The starting design is an antibody Fv modelled against a glyoxalase from Thalassobacter.

Target sequence: MTFIPGTILWTELMTSDPHAAAAYYNRTAGWTVEEVDMGTGPYHVARIGDTMVAGIMGMPEGMEDVEPYWLSYIGVQDVDATAAEAEAAGATIIQPPFEVQGVGRMTILKDPFGAQIAYMTPSG

Starting design: VH: EVQLVESGGGLVQPGGSLRLSCAASEFNILDFLMSWVRQAPGKGLEWVSVIINFRGTNYADSVKGRFTISRDSSKNTLYLQMNSLRAEDTAVYYCARAKGVGFFLYWGQGTLVTVSS VL: DIQMTQPPSPLFASVGDRVTITCRASQSISNKLAWYQQKPGKAPKLLIYKASNLESGVPSRFSGSGSETEFTLTISSLQPDDFATYYCQQAKKATFTFGQGTKVEIK

In silico complex, binder last:
């Protein structure tokens, strides 16, 4: 089954208090949040029923002063082409297109309006 | 009904390669934690590899560097590329879908890989 | 990796017995523990998740308890269908290790 280009395929919250955020979104969105250690500490996965719907993680080390933020991943057919078009349209490349083994190919940008966004092409 | 169907098993010589497939139906594999679990003849279950959406992949130490888990979202199919195969890799390989993060509720029927000279 | 240890197989029992199977983790896994049942030639079947939650469709004679490093699967009154191998598995770390299995055999 193919994804629908232009839709958000994943979103994740970076926050100073993942546990408090999990409780908040359980109350407001009905998320069941569970954690798993991916080798560098816990990552929090939100689900509705059996379906994973979002991620929650702590702020990266050294970024305690950065305000909490969401990062969304827009699905596209060719992330390399999308990154080039976005840059030509005024975006700043934060992370050029890169492969996440087995998952897909991604890029992280700051759009011309100052917002951070990711694009990805799922593998296949 | 959720279904997982493994294929690609067979007989291979030590040092050889195989790619296993797991065709998923009735759900989108992008929305779930997917895993490979194996069982050598007469032995217990051994976790092999996992792919978690947008968090990446992980591997048992026994296969790290030799096996690669991947997926093709356009075919709703999970893969396990197995390289540099050894006799101890002989097993039935199961594809599994988690309930949440690591409780494997749905399993395929398994596919047999035999590594023998 | 987190090592999961189960008692030696087989465990001999009769229909009607109360059967307990233990599982020990090499470090704390909170409640992130699953129990599976497997019969020869079949894929494993999830029985218990989060140490004590009974999966839908699993008979109520199965129960799970414990936390941190010590866990128990209990079958309150063993039935003929329950002669099988039982595995514990941790879900705290994304290395999802299994115990060696405990086979319940007819006495």
């Amino acid at each position: 089954m193919t994804f629908i280009p232009g839709t958000i395929l994943w979103t994740e919250l970076m926050t100073s208090d993942p546990h408090a955020a999990a409780a908040y979104y359980n109350r407001t969105a009905g998320w069941t949040v569970e954690e798993v250690d991916m080798g560098t500490g816990p990552y929090h996965v939100a689900r509705i029923g059996d379906t994973m719907v979002a991620g929650i993680m702590g702020m990266p080390e050294g970024m305690e002063d950065v305000e909490p933020y969401w990062l969304s991943y827009i699905g596209v057919q060719d992330v390399d082409a999308t990154a080039a078009e976005a840059e030509a349209a005024g975006a700043t490349i934060i992370q050029p297109p890169f492969e996440v083994q087995g998952v897909g190919r991604m890029t992280i940008l700051k759009d011309p309006f100052g917002a951070q966004i990711a694009y990805m092409t799922p593998s296949g | 009904e959720v279904q997982l169907v493994e294929s690609g098993g067979g007989l291979v010589q030590p040092g050889g390669s195989l790619r296993l497939s797991c065709a998923a139906s009735e759900f989108n594999i992008l929305d779930f934690l997917m895993s490979w679990v194996r069982q050598a003849p007469g032995k217990g279950l051994e976790w092999v590899s996992v792919i978690i959406n947008f968090r990446g992949t992980n591997y048992a130490d026994s296969v790290k560097g030799r096996f690669t888990i991947s997926r093709d979202s356009s075919k709703n199919t999970l893969y396990l590329q197995m390289n540099s195969l050894r006799a101890e890799d002989t097993a039935v390989y199961y594809c599994a879908r988690a309930k949440g993060v690591g409780f494997f509720l749905y399993w395929g029927q398994g596919t047999l890989v035999t590594v023998s000279s | 990796d987190i090592q999961m240890t189960q008692p030696p197989s087989p465990l001999f029992a009769s229909v009607g017995d109360r059967v307990t199977i233990t599982c020990r983790a090499s470090q704390s896994i909170s409640n992130k523990l699953a129990w599976y049942q497997q019969k020869p030639g079949k894929a494993p079947k999830l029985l218990i998740y989060k140490a004590s939650n009974l999966e839908s469709g699993v008979p109520s004679r199965f129960s799970g308890s414990g936390s941190e490093t010590e866990f128990t699967l209990t079958i309150s009154s063993l039935q003929p269908d329950d002669f099988a191998t039982y595995y514990c598995q941790q879900a705290k770390k994304a290395t999802f290790t299994f115990g060696q299995g405990t086979k319940v055999e007819i006495k």

Every structure and every effect on binding described here comes from computation, with nothing measured. Numbering runs sequentially along each chain, and binder residues are labelled VH or VL.

In CDR-H2, VH F54 rests on target L9, W10, M106 and M120, while VH R55 forms a salt bridge with target E12. CDR-H1 lies along target D50, T51 and M52, and nearby VH framework reaches the loop around target G102 and both chain ends. CDR-H3 and VL meet the target stretch from E34 to M38. Each round mutates the current lead, initially this design, and is compared with it.

## Round 1

VH G100Y is disfavored by the calculation. The glycine only grazes target E34, R47 and D50, whereas tyrosine packs against E34 and R47. Elsewhere, VH S73 loses its backbone hydrogen bond to target S123, so the ring may gain contact at the price of shifting the fit.

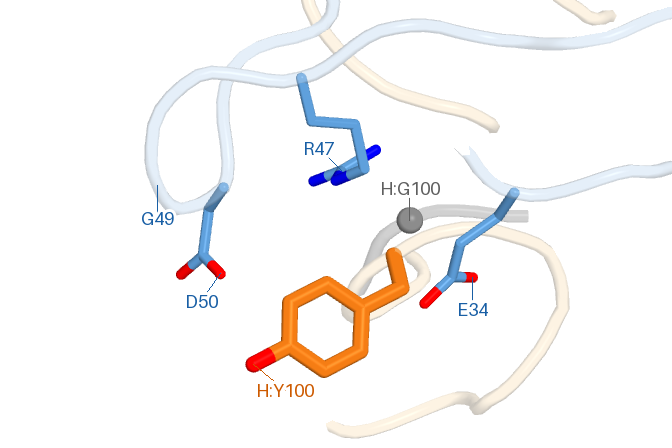
VH G100Y near target E34, R47 and D50, with the old side chain gray, the new one orange and target residues blue. Each close-up shows one of several predicted models, with close polar atoms joined by dashes; the text counts only contacts that most of the models share.

## Round 2

The calculation disfavors VH N53D/R55K. Lysine keeps arginine's salt bridge to target E12 and its packing on Y43. VH N53 lightly touches target L9, W10 and M52, while the aspartate only brushes V103. A charge may suit these nonpolar surroundings poorly, though neither mutation is tested alone.

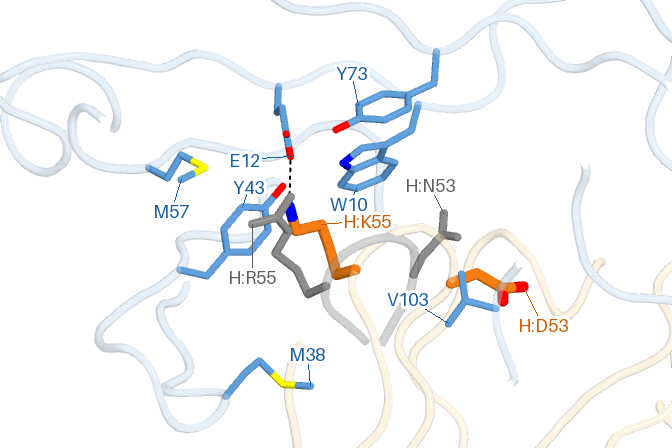
VH N53D/R55K with target W10, E12, Y43 and V103.

## Round 3

VH L30F/I52R is strongly disfavored. Originally VH L30 packs on target P122 and VH I52 on target M38. The variant has no reliable pose, so its contacts cannot be read. Placing a long, charged arginine against methionine is one plausible difficulty.

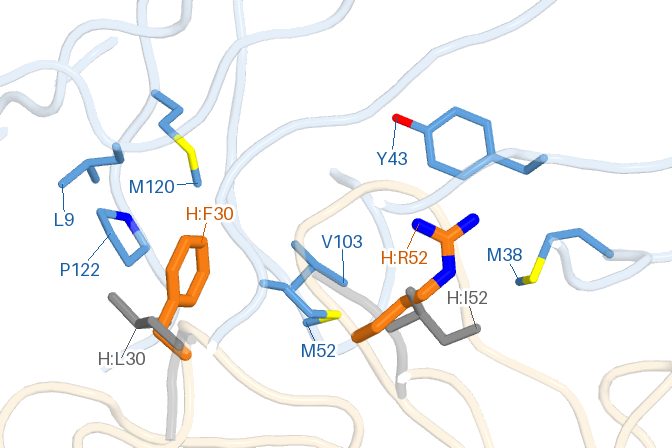
VH L30F/I52R laid onto the earlier design's pose, near target M38 and P122.

## Round 4

With VH L30I/L33Y, the calculation again goes heavily against the variant and cannot place it confidently. Isoleucine changes the branching of the side chain on target P122, and tyrosine adds bulk and a hydroxyl where VH L33 skims target M52. Either could be responsible.

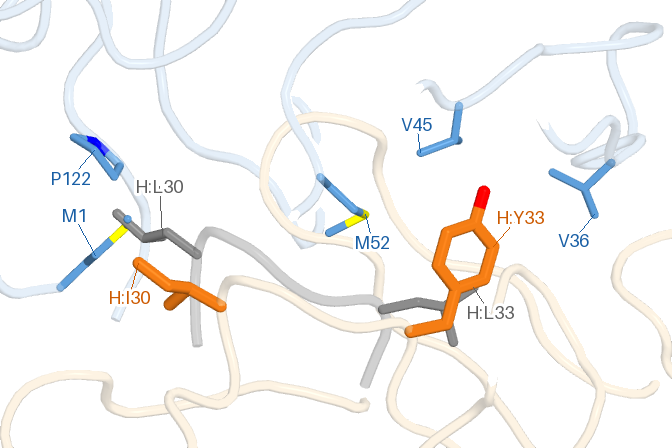
VH L30I/L33Y with target V36, V45, M52 and P122.

## Round 5

VH D31I/F54W is disfavored by a wide margin. VH I31 keeps the packing on target T51 and the backbone bond to M52. Tryptophan stays on target L9, W10 and M120, trading M106 for P122. The VH framework loses hydrogen bonds to target S123, but these contacts do little to explain so large a drop.

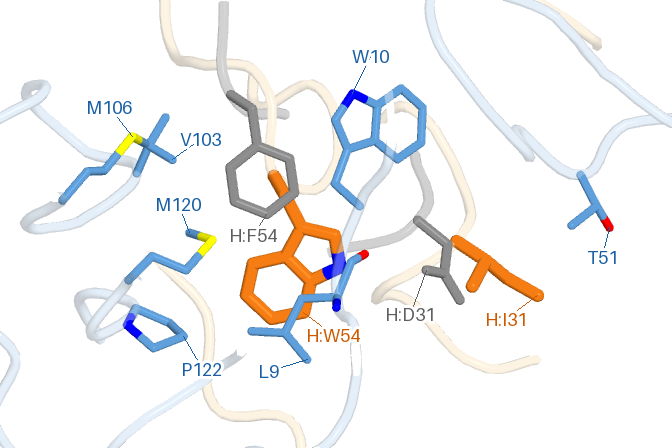
VH D31I/F54W with target L9, W10, T51, M106, M120 and P122.

## Round 6

The calculation strongly disfavors VL A94G, which leaves no dependable pose. The alanine packs on target M38 and shares a backbone hydrogen bond with D37. Glycine removes the methyl group and frees the backbone, probably undermining both the packing and the loop shape that presents the bond.

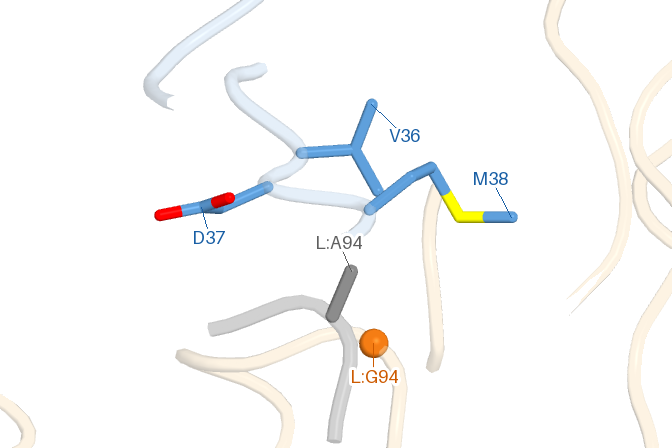
VL A94G beside target V36, D37 and M38.

## Round 7

VH Y59D/VL K92Y is disfavored. VH position 59 makes no consistent target contact with either side chain. VL K92 has a backbone hydrogen bond to target D37, whereas the tyrosine merely grazes V36 and D37. Losing that bond may matter, although an indirect effect of the VH mutation remains possible.

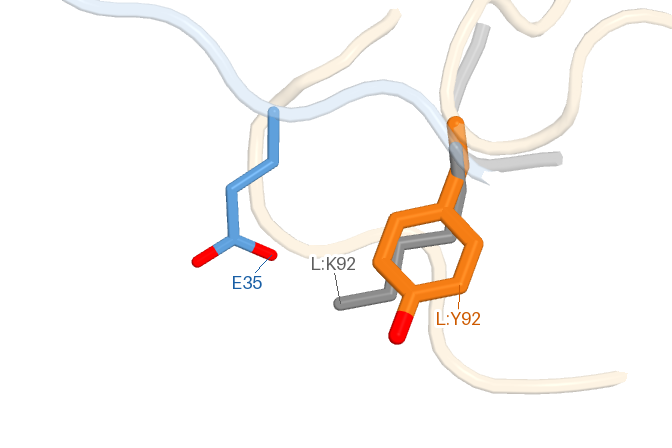
VL K92Y near target E35.

## Round 8

VH L30F/F32Y also comes out disfavored. VH F30 packs on target P122 as leucine did, and VH Y32 stays on target D50 and T51, adding a hydrogen bond to T51. Meanwhile VH D31 loses its packing on target T51, and VH F54 on target M106. An added hydrogen bond need not improve the whole interface.

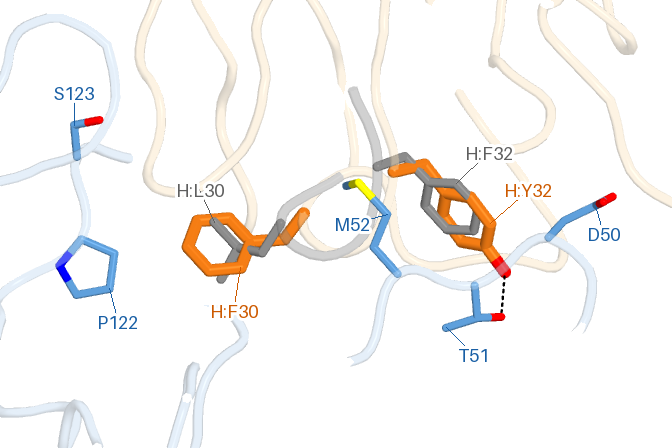
VH L30F/F32Y with target D50, T51 and P122.

## Round 9

VH F54W alone is neither favored nor disfavored, and the lead stays. The larger ring keeps target L9 and reaches P122, but gives up W10, M106 and M120. This suggests that the penalty in round 5 comes from VH D31I or from the combination.

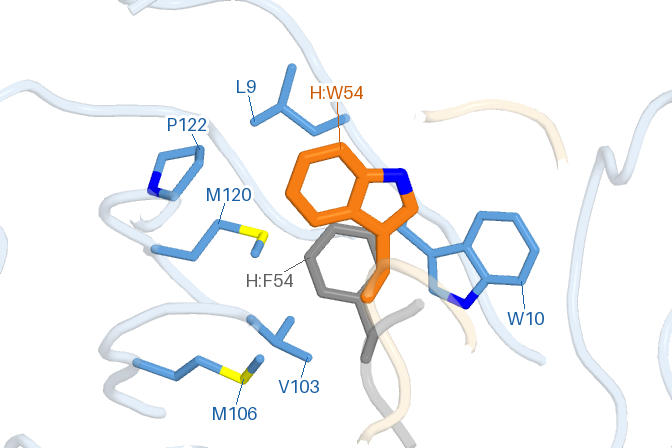
VH F54W among target L9, W10, M106, M120 and P122.

## Round 10

VH R55G/VL N31D is heavily disfavored, and its pose is uncertain. Glycine removes the side chain that pairs with target E12 and packs on Y43, while VL N31 has no stable target contact to lose. Emptying VH position 55 is the likelier cause, though charge, bulk and flexibility all change together.

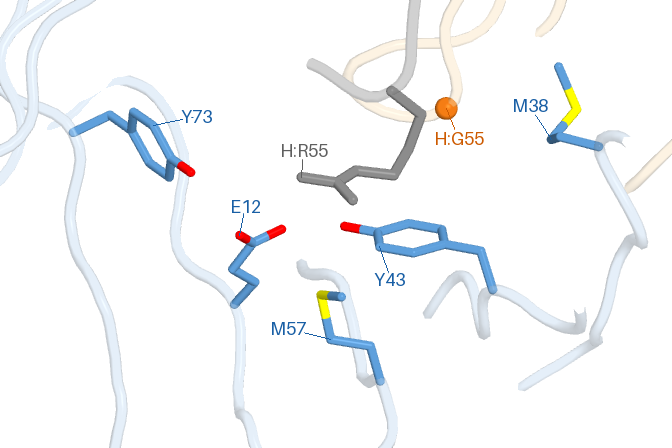
VH R55G near target E12, M38 and Y43.

## Round 11

The calculation favors VH N53F, which becomes the current lead. Where asparagine only skims target L9, W10 and M52, phenylalanine packs on L9 and M120, and VH I52 gains contact with target V36. Covering this hydrophobic patch appears to outweigh the accompanying loss of the salt bridge between VH R55 and target E12.

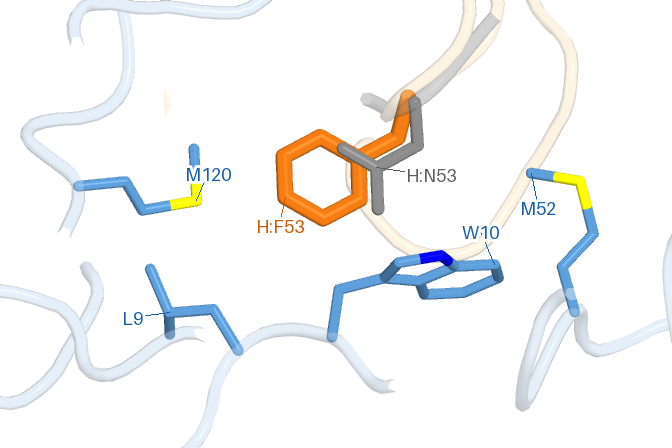
VH N53F with target L9, W10, M52 and M120.

## Round 12

The calculation is indifferent to VH T57A, so threonine stays. It packs on target Q101 and hydrogen-bonds to it, whereas alanine only brushes Q101 and M38. That bond may contribute little, or a new one from VH S73 to target T2 may compensate.

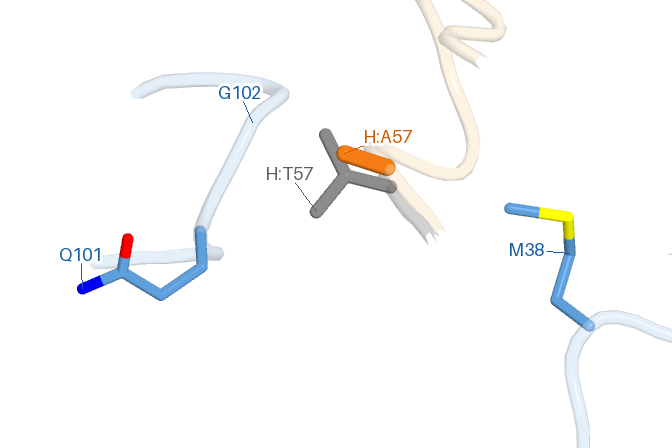
VH T57A near target M38, Q101 and G102.

## Round 13

VL K93Y is disfavored. Both side chains pack on target D37, and the variant even regains the backbone bond from VL K92 to that residue, so the contacts leave the result unexplained. A positive lysine may simply be the better neighbour for an aspartate.

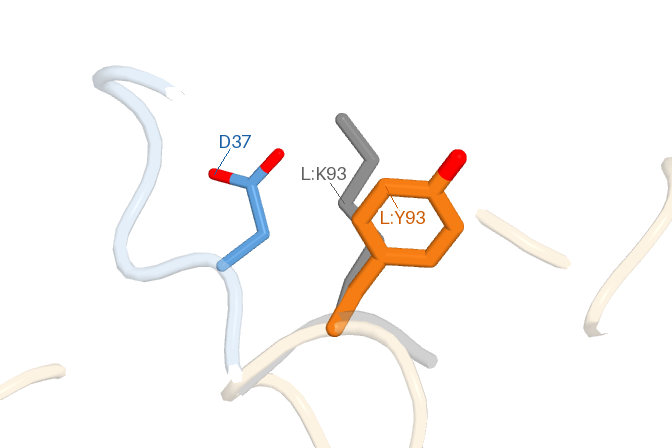
VL K93Y beside target D37.

## Round 14

VH G100Y/V101I draws no clear preference and is not carried forward. Tyrosine again packs on target E34 and R47. Isoleucine extends valine's packing from target E34 and V45 to E35 and V36, but lacks its backbone hydrogen bond to E34. The salt bridge from VH K99 to target D50 also goes, so gains and losses may cancel.

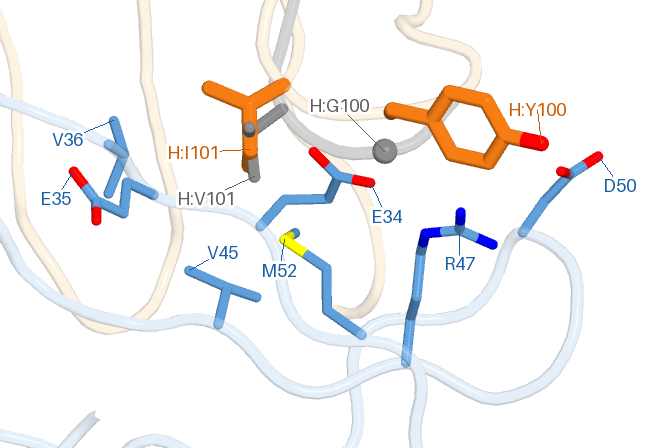
VH G100Y/V101I with target E34, E35, V36, V45, R47 and D50.

## Round 15

VH L33F/R55I is favored by the calculation and takes over as the current lead. VH L33 scarcely reaches target M52, while phenylalanine packs on V36, V45 and M52. VH R55, already without its salt bridge, rests only on target Y43, and isoleucine adds M38 and V45. Broader hydrophobic coverage plausibly outweighs the CDR-H1 contacts lost at target T51, though the credit cannot be divided.

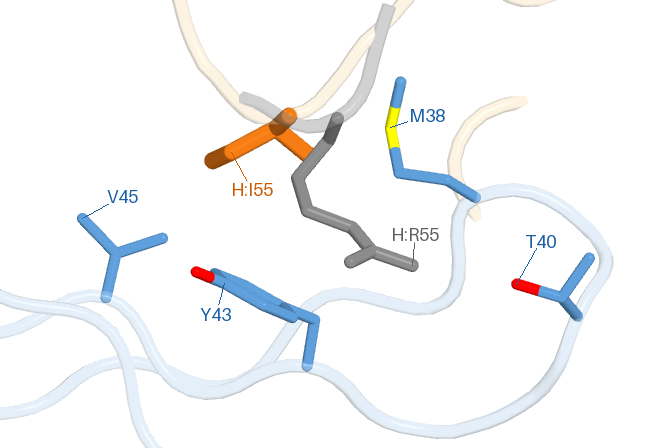
VH R55I with target M38, Y43 and V45.

## Round 16

The calculation favors VH L30P/V101E, and both mutations are kept. Proline gives up leucine's packing on target M1 and only grazes M52, but may stiffen CDR-H1. VH V101 packs on target V36, whereas glutamate packs on E34, bonds to it through its own backbone, and hydrogen-bonds to the backbone of E35. VL K50 loses its salt bridge to target E34. The new bonds may offset placing an acid among acids, but neither mutation is isolated.

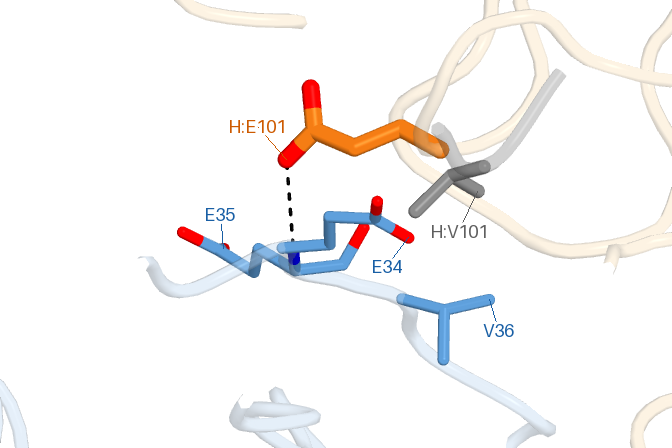
VH V101E beside target E34, E35 and V36.

## What the target wants

The best design overall carries VH L30P/L33F/N53F/R55I/V101E. The calculation favors it over the start by a large margin and places it confidently.

Final design: VH: EVQLVESGGGLVQPGGSLRLSCAASEFNIPDFFMSWVRQAPGKGLEWVSVIIFFIGTNYADSVKGRFTISRDSSKNTLYLQMNSLRAEDTAVYYCARAKGEGFFLYWGQGTLVTVSS VL: DIQMTQPPSPLFASVGDRVTITCRASQSISNKLAWYQQKPGKAPKLLIYKASNLESGVPSRFSGSGSETEFTLTISSLQPDDFATYYCQQAKKATFTFGQGTKVEIK

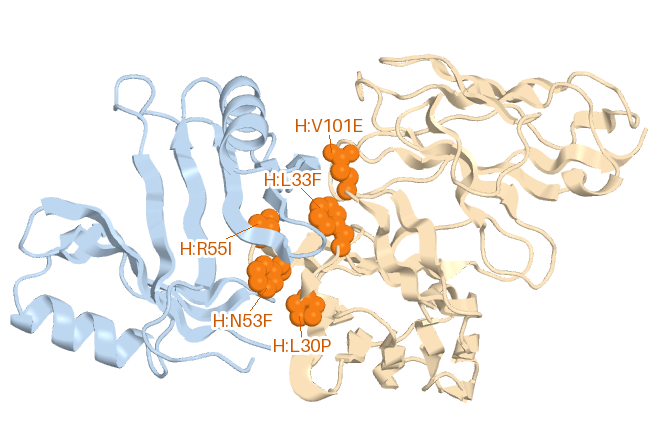
The final complex, with the target pale blue, the binder pale orange and side chains that differ from the start as orange spheres.

The predictions favor a hydrophobic centre. VH F53 and F54 together cover target M1, L9, W10, M52, V103, M120 and P122, while VH F33, I52 and I55 cover target V36, M38, Y43 and V45. Phenylalanine at VH 53 is the one improvement shown in isolation, and tryptophan at VH 54 adds nothing. The salt bridge to target E12 appears dispensable once nonpolar packing grows.

Around this centre, the predictions favor hydrogen bonding, much of it through backbone. VH E101 meets target E34 and E35, VL K92 and A94 hold target D37, and VH T57, Y59 and framework residues meet target Q101 and G102. Alanine at VL 94 and lysine at VL 93 are worth keeping.

The changes to avoid, by these predictions, are glycine at VL 94, tyrosine at VL 93 and tyrosine alone at VH 100. Charge at VH 52 or 53, glycine at VH 55, isoleucine at VH 31 and tyrosine at VH 33 or VL 92 also call for caution, although each is disfavored only as part of a pair.